Side-chain substitutions in a minibinder against gp17

The target was the tail completion protein gp17 from an unclassified Sphingomonas.

Its sequence, possibly a single domain of the protein, was: MIEPKLYARLSTLCPNVYPNVAPANYKTPCAVYQCLETETFNTLDGYSNDSFVTFQISISSTVYREASNLARSIRNSLRDWQEDGVHAASWLNEVVAVDDTEDVTLHRIMLFFKFFTTD

The starting minibinder's sequence was: SLREEAIAIFAEVIRLVGDSNKYLLKRVRELKSAVEKNPLSEEELQMQLKQAKSLLEFVEDIIKQNQ

Co-folded model of the target and the binder:
């Protein structure tokens, strides 16, 4: 499964990594990863669990430069990522947002990646 | 035909991947061979054509990122 491997790799770059949604007491800078879509390949041999999986990785920080630097590091790391069961990666998109609804401004950079994987 | 179209797209993916990714190359060759050698229903051919198109888009995106 790619999710534990993604967690481990993100954890080498960002101090706070959370699956799906940050908990109420989350810490910044953080990275939240979420599987958006899985496209499983239907092979005639029946023994391959190859899939395309699409992830959103949301980097959040109170300091824009910190979020930007983390986004660059994560993008570069994932683009070259190959290990058992993770065969190729394509960077799809990057979206920048600001959450200014609380006492502290939160900068977010959302990265979208597609991976070719085998479970 | 759906069969011919899927085979052509798999072949294009193979050409674009070349020797840059051994696992992907092996897999696409296996998919292409399976379509060439097996009697498949129209639904199965549509699925294989969809998979071929997804692979092509993925590989084309990777090539763009490396330019």
């Amino acid at each position: 499964m790619i999710e534990p491997k993604l967690y481990a790799r993100l954890s080498t770059l960002c101090p706070n990594v959370y699956p799906n949604v940050a908990p109420a007491n989350y810490k910044t800078p953080c990275a939240v990863y979420q599987c958006l879509e899985t496209e499983t390949f239907n092979t005639l041999d029946g023994y391959s669990n190859d899939s395309f999986v699409t992830f959103q990785i949301s980097i959040s920080s109170t300091v824009y430069r910190e979020a930007s630097n983390l986004a660059r590091s994560i993008r570069n790391s994932l683009r070259d990522w190959q290990e058992d069961g993770v065969h190729a990666a394509s960077w799809l998109n990057e979206v920048v947002a600001v959450d200014d609804t609380e006492d502290v401004t939160l900068h977010r950079i959302m990265l979208f990646f597609k991976f070719f994987t085998t479970d | 035909s759906l069969r011919e179209e899927a085979i052509a797209i798999f072949a294009e993916v193979i050409r674009l991947v070349g020797d840059s990714n051994k696992y992907l190359l092996k897999r696409v060759r296996e998919l292409k061979s399976a379509v060439e050698k097996n009697p498949l229903s129209e639904e199965e051919l549509q699925m294989q054509l969809k998979q071929a198109k997804s692979l092509l888009e993925f590989v084309e995106d990777i090539i763009k990122q490396n330019q």

Every structure and outcome here is a computed prediction, untested by experiment.

The first candidate was L24I, and under this substitution predicted affinity for the target went up. The binder's Leu24, in helix 2, had rested against the target's Phe116, and isoleucine did the same. The contacts therefore didn't explain the gain, though a side chain that branches closer to the backbone may have fitted the space better. This became the running best.

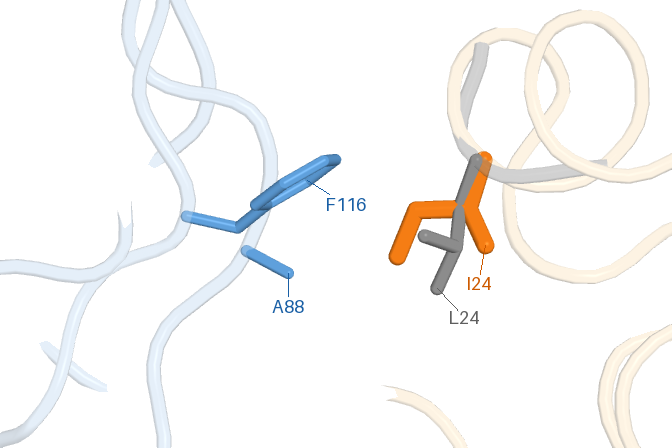
L24I is shown with the old side chain in gray, the new one in orange, and the target's Ala88 and Phe116 in blue. Only one of the repeated predictions is pictured each time, with dashes for its possible hydrogen bonds; a bond that most other predictions lack is treated as absent in the text.

With Q65H, modelled binding came out weaker than for the running best. In helix 3, the binder's Gln65 had touched the target's Ser90 and Trp91, hydrogen bonding to the serine and to the tryptophan's backbone. Histidine kept the Trp91 interactions but lost Ser90, perhaps because a rigid ring couldn't reach both partners as a flexible amide could. Glutamine stayed.

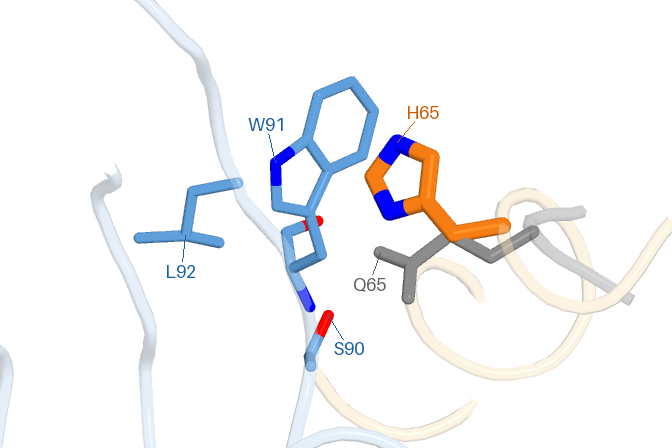
Q65H is shown beside the target's Ser90, Trp91 and Leu92.

For the I9T variant, computed affinity held steady. Position 9 lay in the binder's helix 1, where neither isoleucine nor the smaller, more polar threonine made any lasting contact with the target. That probably explained the indifference, and the substitution wasn't kept.

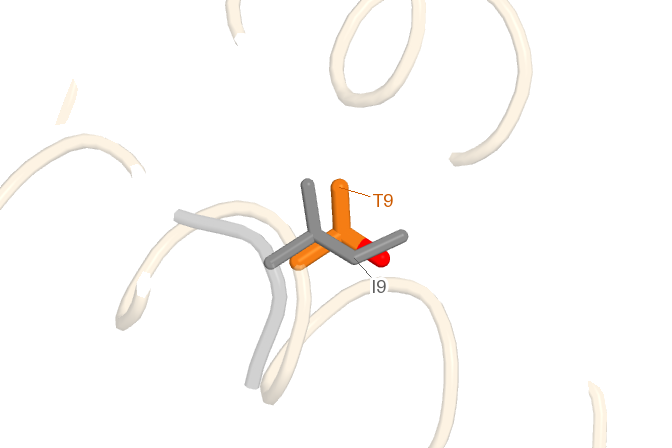
I9T is shown with no target residue near enough to be drawn.

For the binder carrying S54A, predicted association with the target was on par with the running best. Its Ser54, in helix 3, had hydrogen bonded to the target's Glu39 and leaned against Phe52. Alanine, lacking the hydroxyl, only grazed them. Apparently that hydrogen bond was worth little, as often happens when water can satisfy the same groups. The running best kept serine.

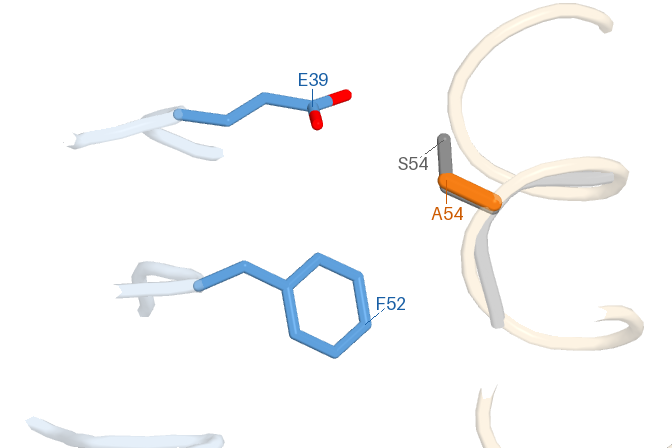
S54A is shown with the target's Glu39 and Phe52.

Under L40A, predicted affinity went up sharply. The binder's residue 40, in the loop between helices 2 and 3, touched the target's Leu44 both as leucine and as alanine. The contacts changed farther away. The binder's Ser20 gained a backbone hydrogen bond to the target's Gln82, and its Asn21 and Tyr23 also met that glutamine, while Tyr23 let go of the target's Asp50 and Phe116. One reading was that less bulk beside Leu44 allowed the binder to settle differently. The running best now carried L24I+L40A.

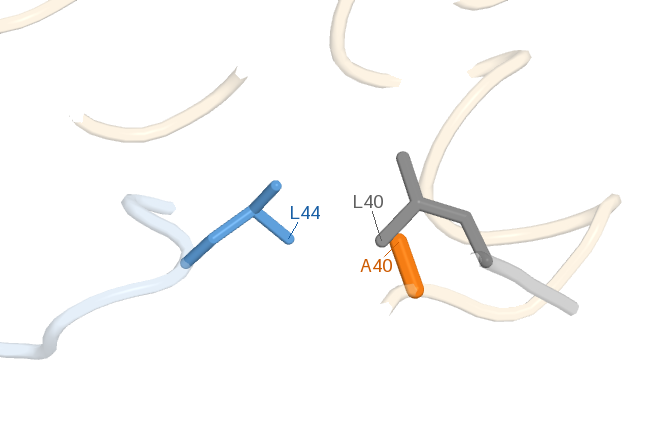
L40A is shown next to the target's Leu44.

With Y23L, computed binding came out weaker than for this new running best. The binder's Tyr23, in helix 2, had spread across the target's Gln82, Glu83, Asp84 and His87, whereas leucine reached only His87. The binder's Ser20 and Asn21 lost Gln82 too, and its Arg27 lost a hydrogen bond to the target's Ser48. A broad ring with a polar tip seemed to suit this polar patch better than a shorter hydrocarbon, and tyrosine remained.

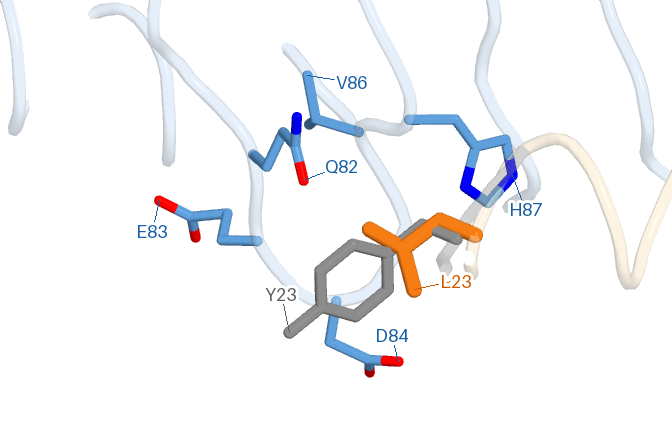
Y23L is shown among the target's Gln82, Glu83, Asp84 and His87.

For the M47Y variant, predicted affinity declined. The binder's Met47, in helix 3, had only brushed the target's Asn42. Tyrosine lay against that residue and added a hydrogen bond to the backbone of the target's Thr40. On contacts alone this looked like a gain, so they left the decline unexplained. The candidate was set aside.

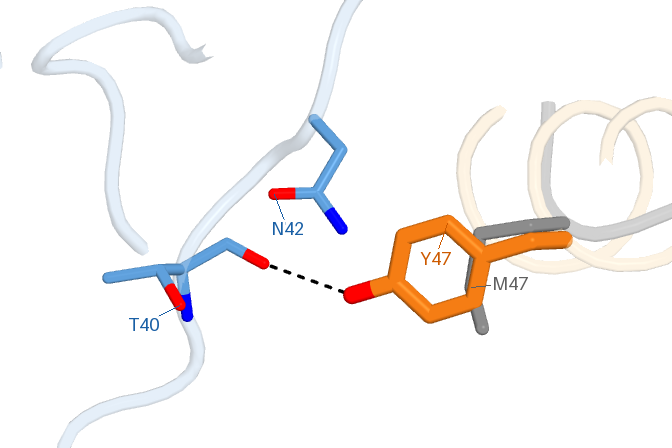
M47Y is shown with the target's Thr40 and Asn42.

For the binder carrying I24V, modelled association was on par with the running best. By now its Ile24 sat against the target's Ala88, and valine met His87 and Phe116 instead. Both side chains are hydrophobic and branch next to the backbone, so the tie fitted the idea that this shape suited the site better than leucine's. Isoleucine was retained.

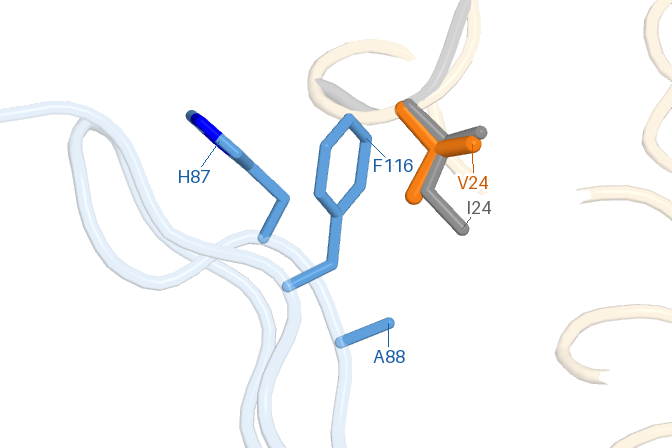
I24V is shown near the target's His87, Ala88 and Phe116.

Under I62L, expected affinity held steady. The binder's Ile62, in helix 3, had covered Ala89 and Ser90 on a target strand, and leucine kept only Ser90. The binder's Phe58 also lost Ala89, but its Ile24 and Gln65 gained packing against the target's Phe116 and Ser90, respectively. These small trades may have cancelled out, and the running best was unchanged.

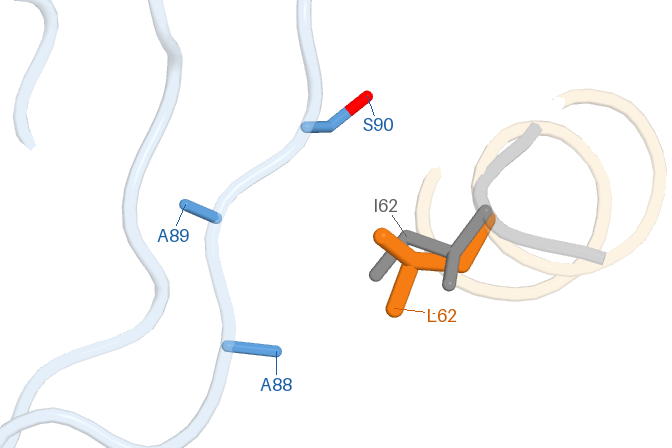
I62L is shown alongside the target's Ala88, Ala89 and Ser90.

With N21Q, predicted binding came out far weaker than for the running best. The binder's Asn21, in the loop before helix 2, had nestled against the target's Gln82 and hydrogen bonded to the backbone of His87. Glutamine offered the same amide on a chain one carbon longer, yet scarcely engaged either. The binder's Ser20 and Tyr23 also left Gln82, with Tyr23 returning to the target's Asp50 and Phe116. A backbone partner has little freedom to adjust, so exact reach probably mattered. Asparagine stayed.

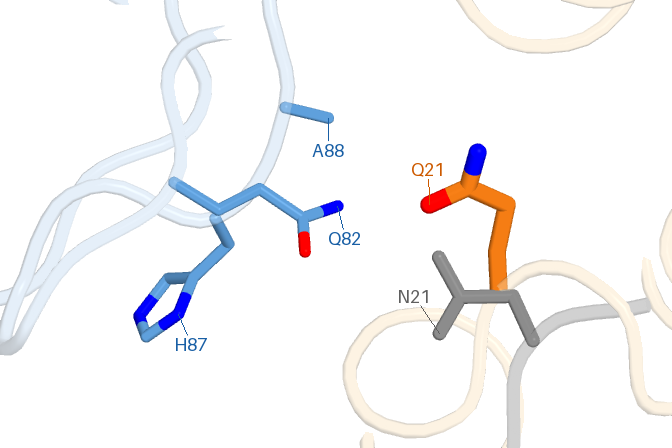
N21Q is shown with the target's Gln82, His87 and Ala88, the old binder being overlaid on the new pose.

For the A40F variant, computed affinity declined steeply. Phenylalanine in this binder loop still touched the target's Leu44, but the binder's Ser20, Asn21 and Tyr23 all lost the target's Gln82, and Tyr23 went back to Asp50 and Phe116. This reversed the rearrangement seen with L40A. Taken together, leucine, alanine and phenylalanine suggested that bulk here prevented the more favorable seating. Alanine was kept.

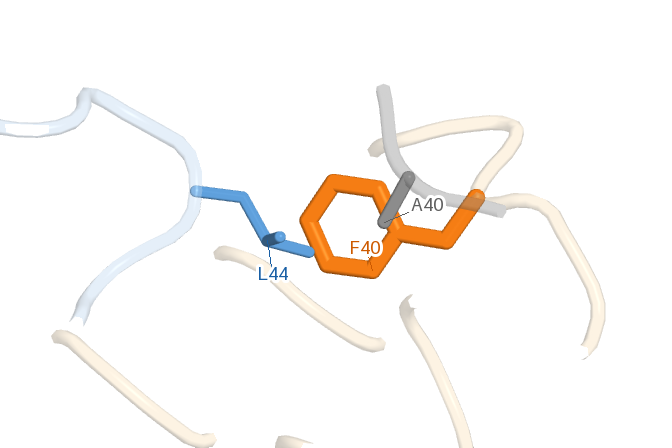
A40F is shown beside the target's Leu44.

For the binder carrying I62F, association was predicted to be strongly disfavored relative to the running best. Where isoleucine had met the target's Ala89 and Ser90, the ring lay against Ala88. The binder's Phe58 lost the target's Phe115, and its Ser20 and Asn21 lost Gln82. Since leucine had been tolerated, the likely trouble was fitting a large, rigid ring against this strand. The substitution was dropped.

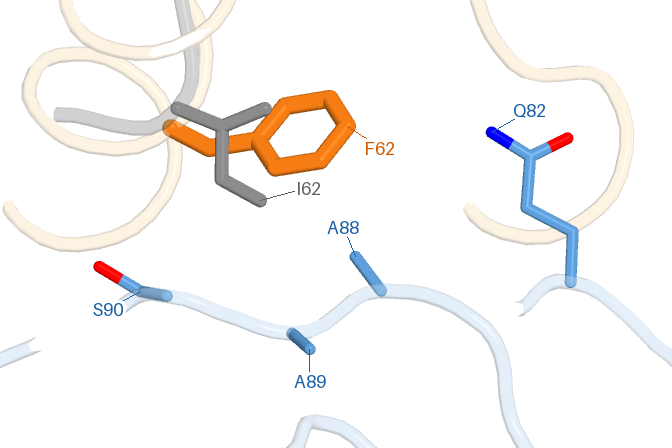
I62F is shown with the target's Gln82, Ala88, Ala89 and Ser90.

Under Q51K, modelled affinity went down. The binder's Gln51, in helix 3, had touched the target's Phe41 and hydrogen bonded to the backbone of Asn42. Lysine did both and added a salt bridge to the target's Asp50. Meanwhile, the binder's Leu31 and Leu55 came away from Phe41. Charged groups pay a price for shedding water, and the new pair, even with other contacts gained nearby, may not have made up for the lost hydrophobic packing. Glutamine remained.

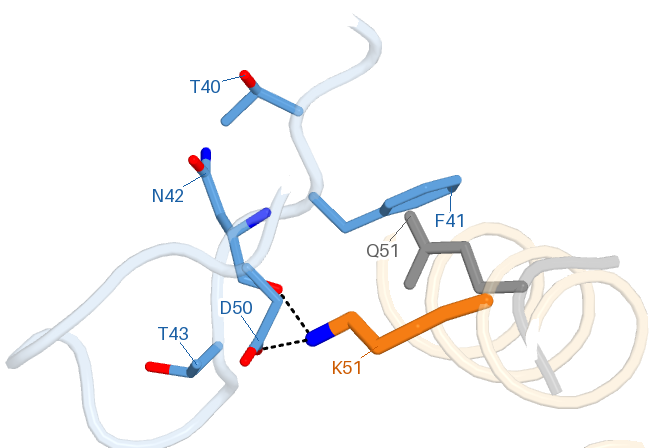
Q51K is shown among the target's Phe41, Asn42 and Asp50.

With N38W, computed binding came out weaker than for the running best. The binder's Asn38, in the loop after helix 2, had rested against the target's Leu44, while tryptophan met Asp45 instead. Again the binder's Leu31 and Leu55 lost the target's Phe41, and its Ser20 lost the hydrogen bond to Gln82. The large ring may have nudged the helices out of position, and it wasn't carried forward.

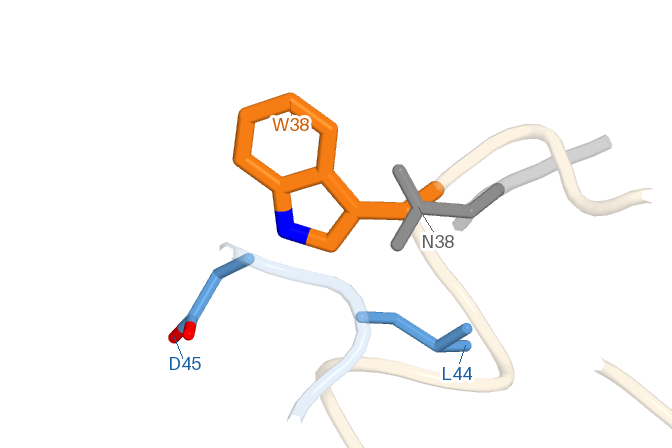
N38W is shown next to the target's Leu44 and Asp45.

For the S20Y variant, predicted affinity held steady. The binder's Ser20, in the loop before helix 2, had used its backbone to hydrogen bond to the target's Gln82, whereas tyrosine made only glancing contact. That bond had vanished in several poorer candidates, but this result suggested that its loss alone didn't account for them. Serine stayed in place.

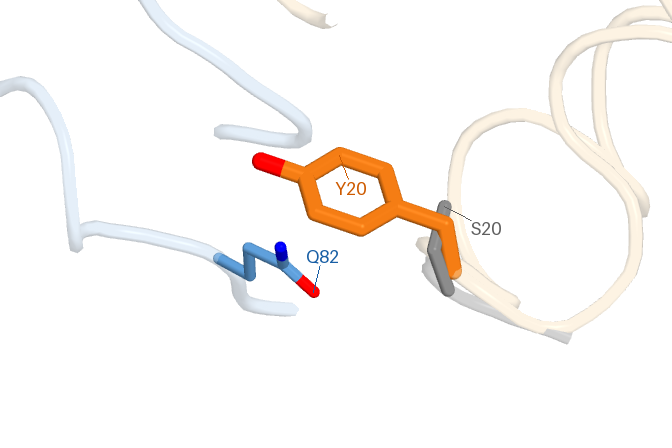
S20Y is shown with the target's Gln82.

For the binder carrying L55R, modelled association was heavily disfavored relative to the running best. Its Leu55, in helix 3, had sat among the target's Phe41, Phe52 and Phe116. Arginine kept Phe41 and Phe52 and formed a salt bridge with Asp50, but lost Phe116, while the binder's Ser20, Asn21 and Tyr23 parted from the target's Gln82. Placing a charge in that hydrophobic patch probably cost more than the salt bridge returned. Leucine was retained.

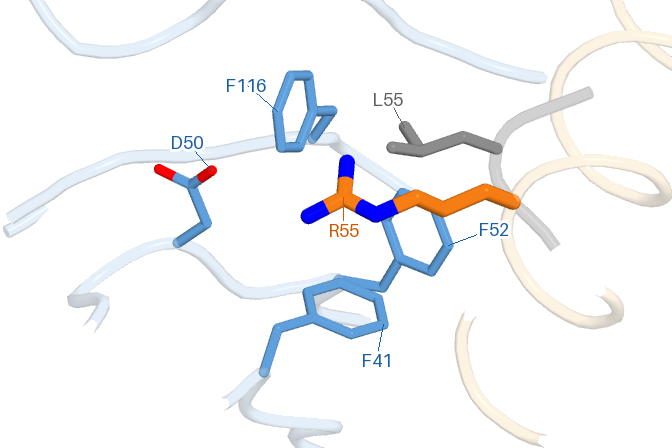
L55R is shown amid the target's Phe41, Asp50, Phe52 and Phe116.

The best design overall, then, carried L24I+L40A. It was predicted to bind far better than the starting design, and its interface was modelled with confidence.

Its sequence was: SLREEAIAIFAEVIRLVGDSNKYILKRVRELKSAVEKNPASEEELQMQLKQAKSLLEFVEDIIKQNQ

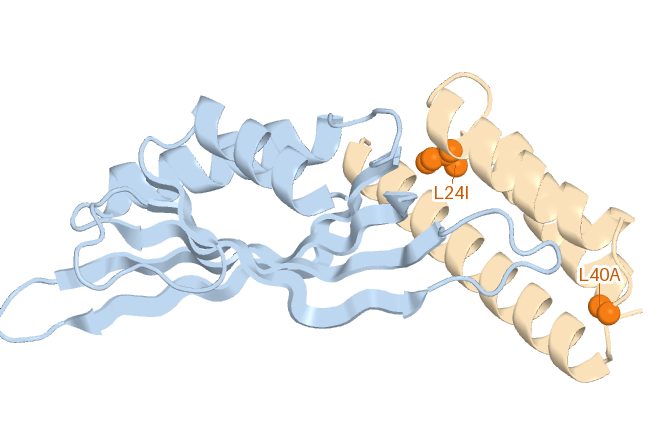
The whole final complex is shown with the target in pale blue, the binder in pale orange, and the side chains from L24I+L40A as orange spheres.

So what did this target want from a binder? The predictions favored a hydrophobic center, with the binder's Leu31, Leu55 and Phe58 covering the target's Phe41, Phe52 and Phe116, although of these only Leu55 was varied. Nearby, they favored isoleucine or valine at binder position 24 and a medium aliphatic side chain, isoleucine or leucine, at 62.

Around that center, they favored polar side chains of suitable reach: the binder's Asn21 at the target's His87 backbone, its Tyr23 across the target's Gln82 loop, its Gln51 at the target's Asn42 backbone, and its Gln65 spanning the target's Ser90 and Trp91. The binder's Arg27 paired with the target's Asp50, though its contribution was never tested. Beside the target's Leu44, the preference was for small binder residues, alanine at 40 and asparagine at 38.

The predictions argued against bulky rings at binder positions 38, 40 and 62, tyrosine at 47, leucine at 23, histidine at 65 and a longer amide at 21. They also disfavored positive charges at 51 and 55, even when those formed salt bridges. Above all, they favored side chains that let the binder meet the target's phenylalanine patch and its Gln82 loop at the same time.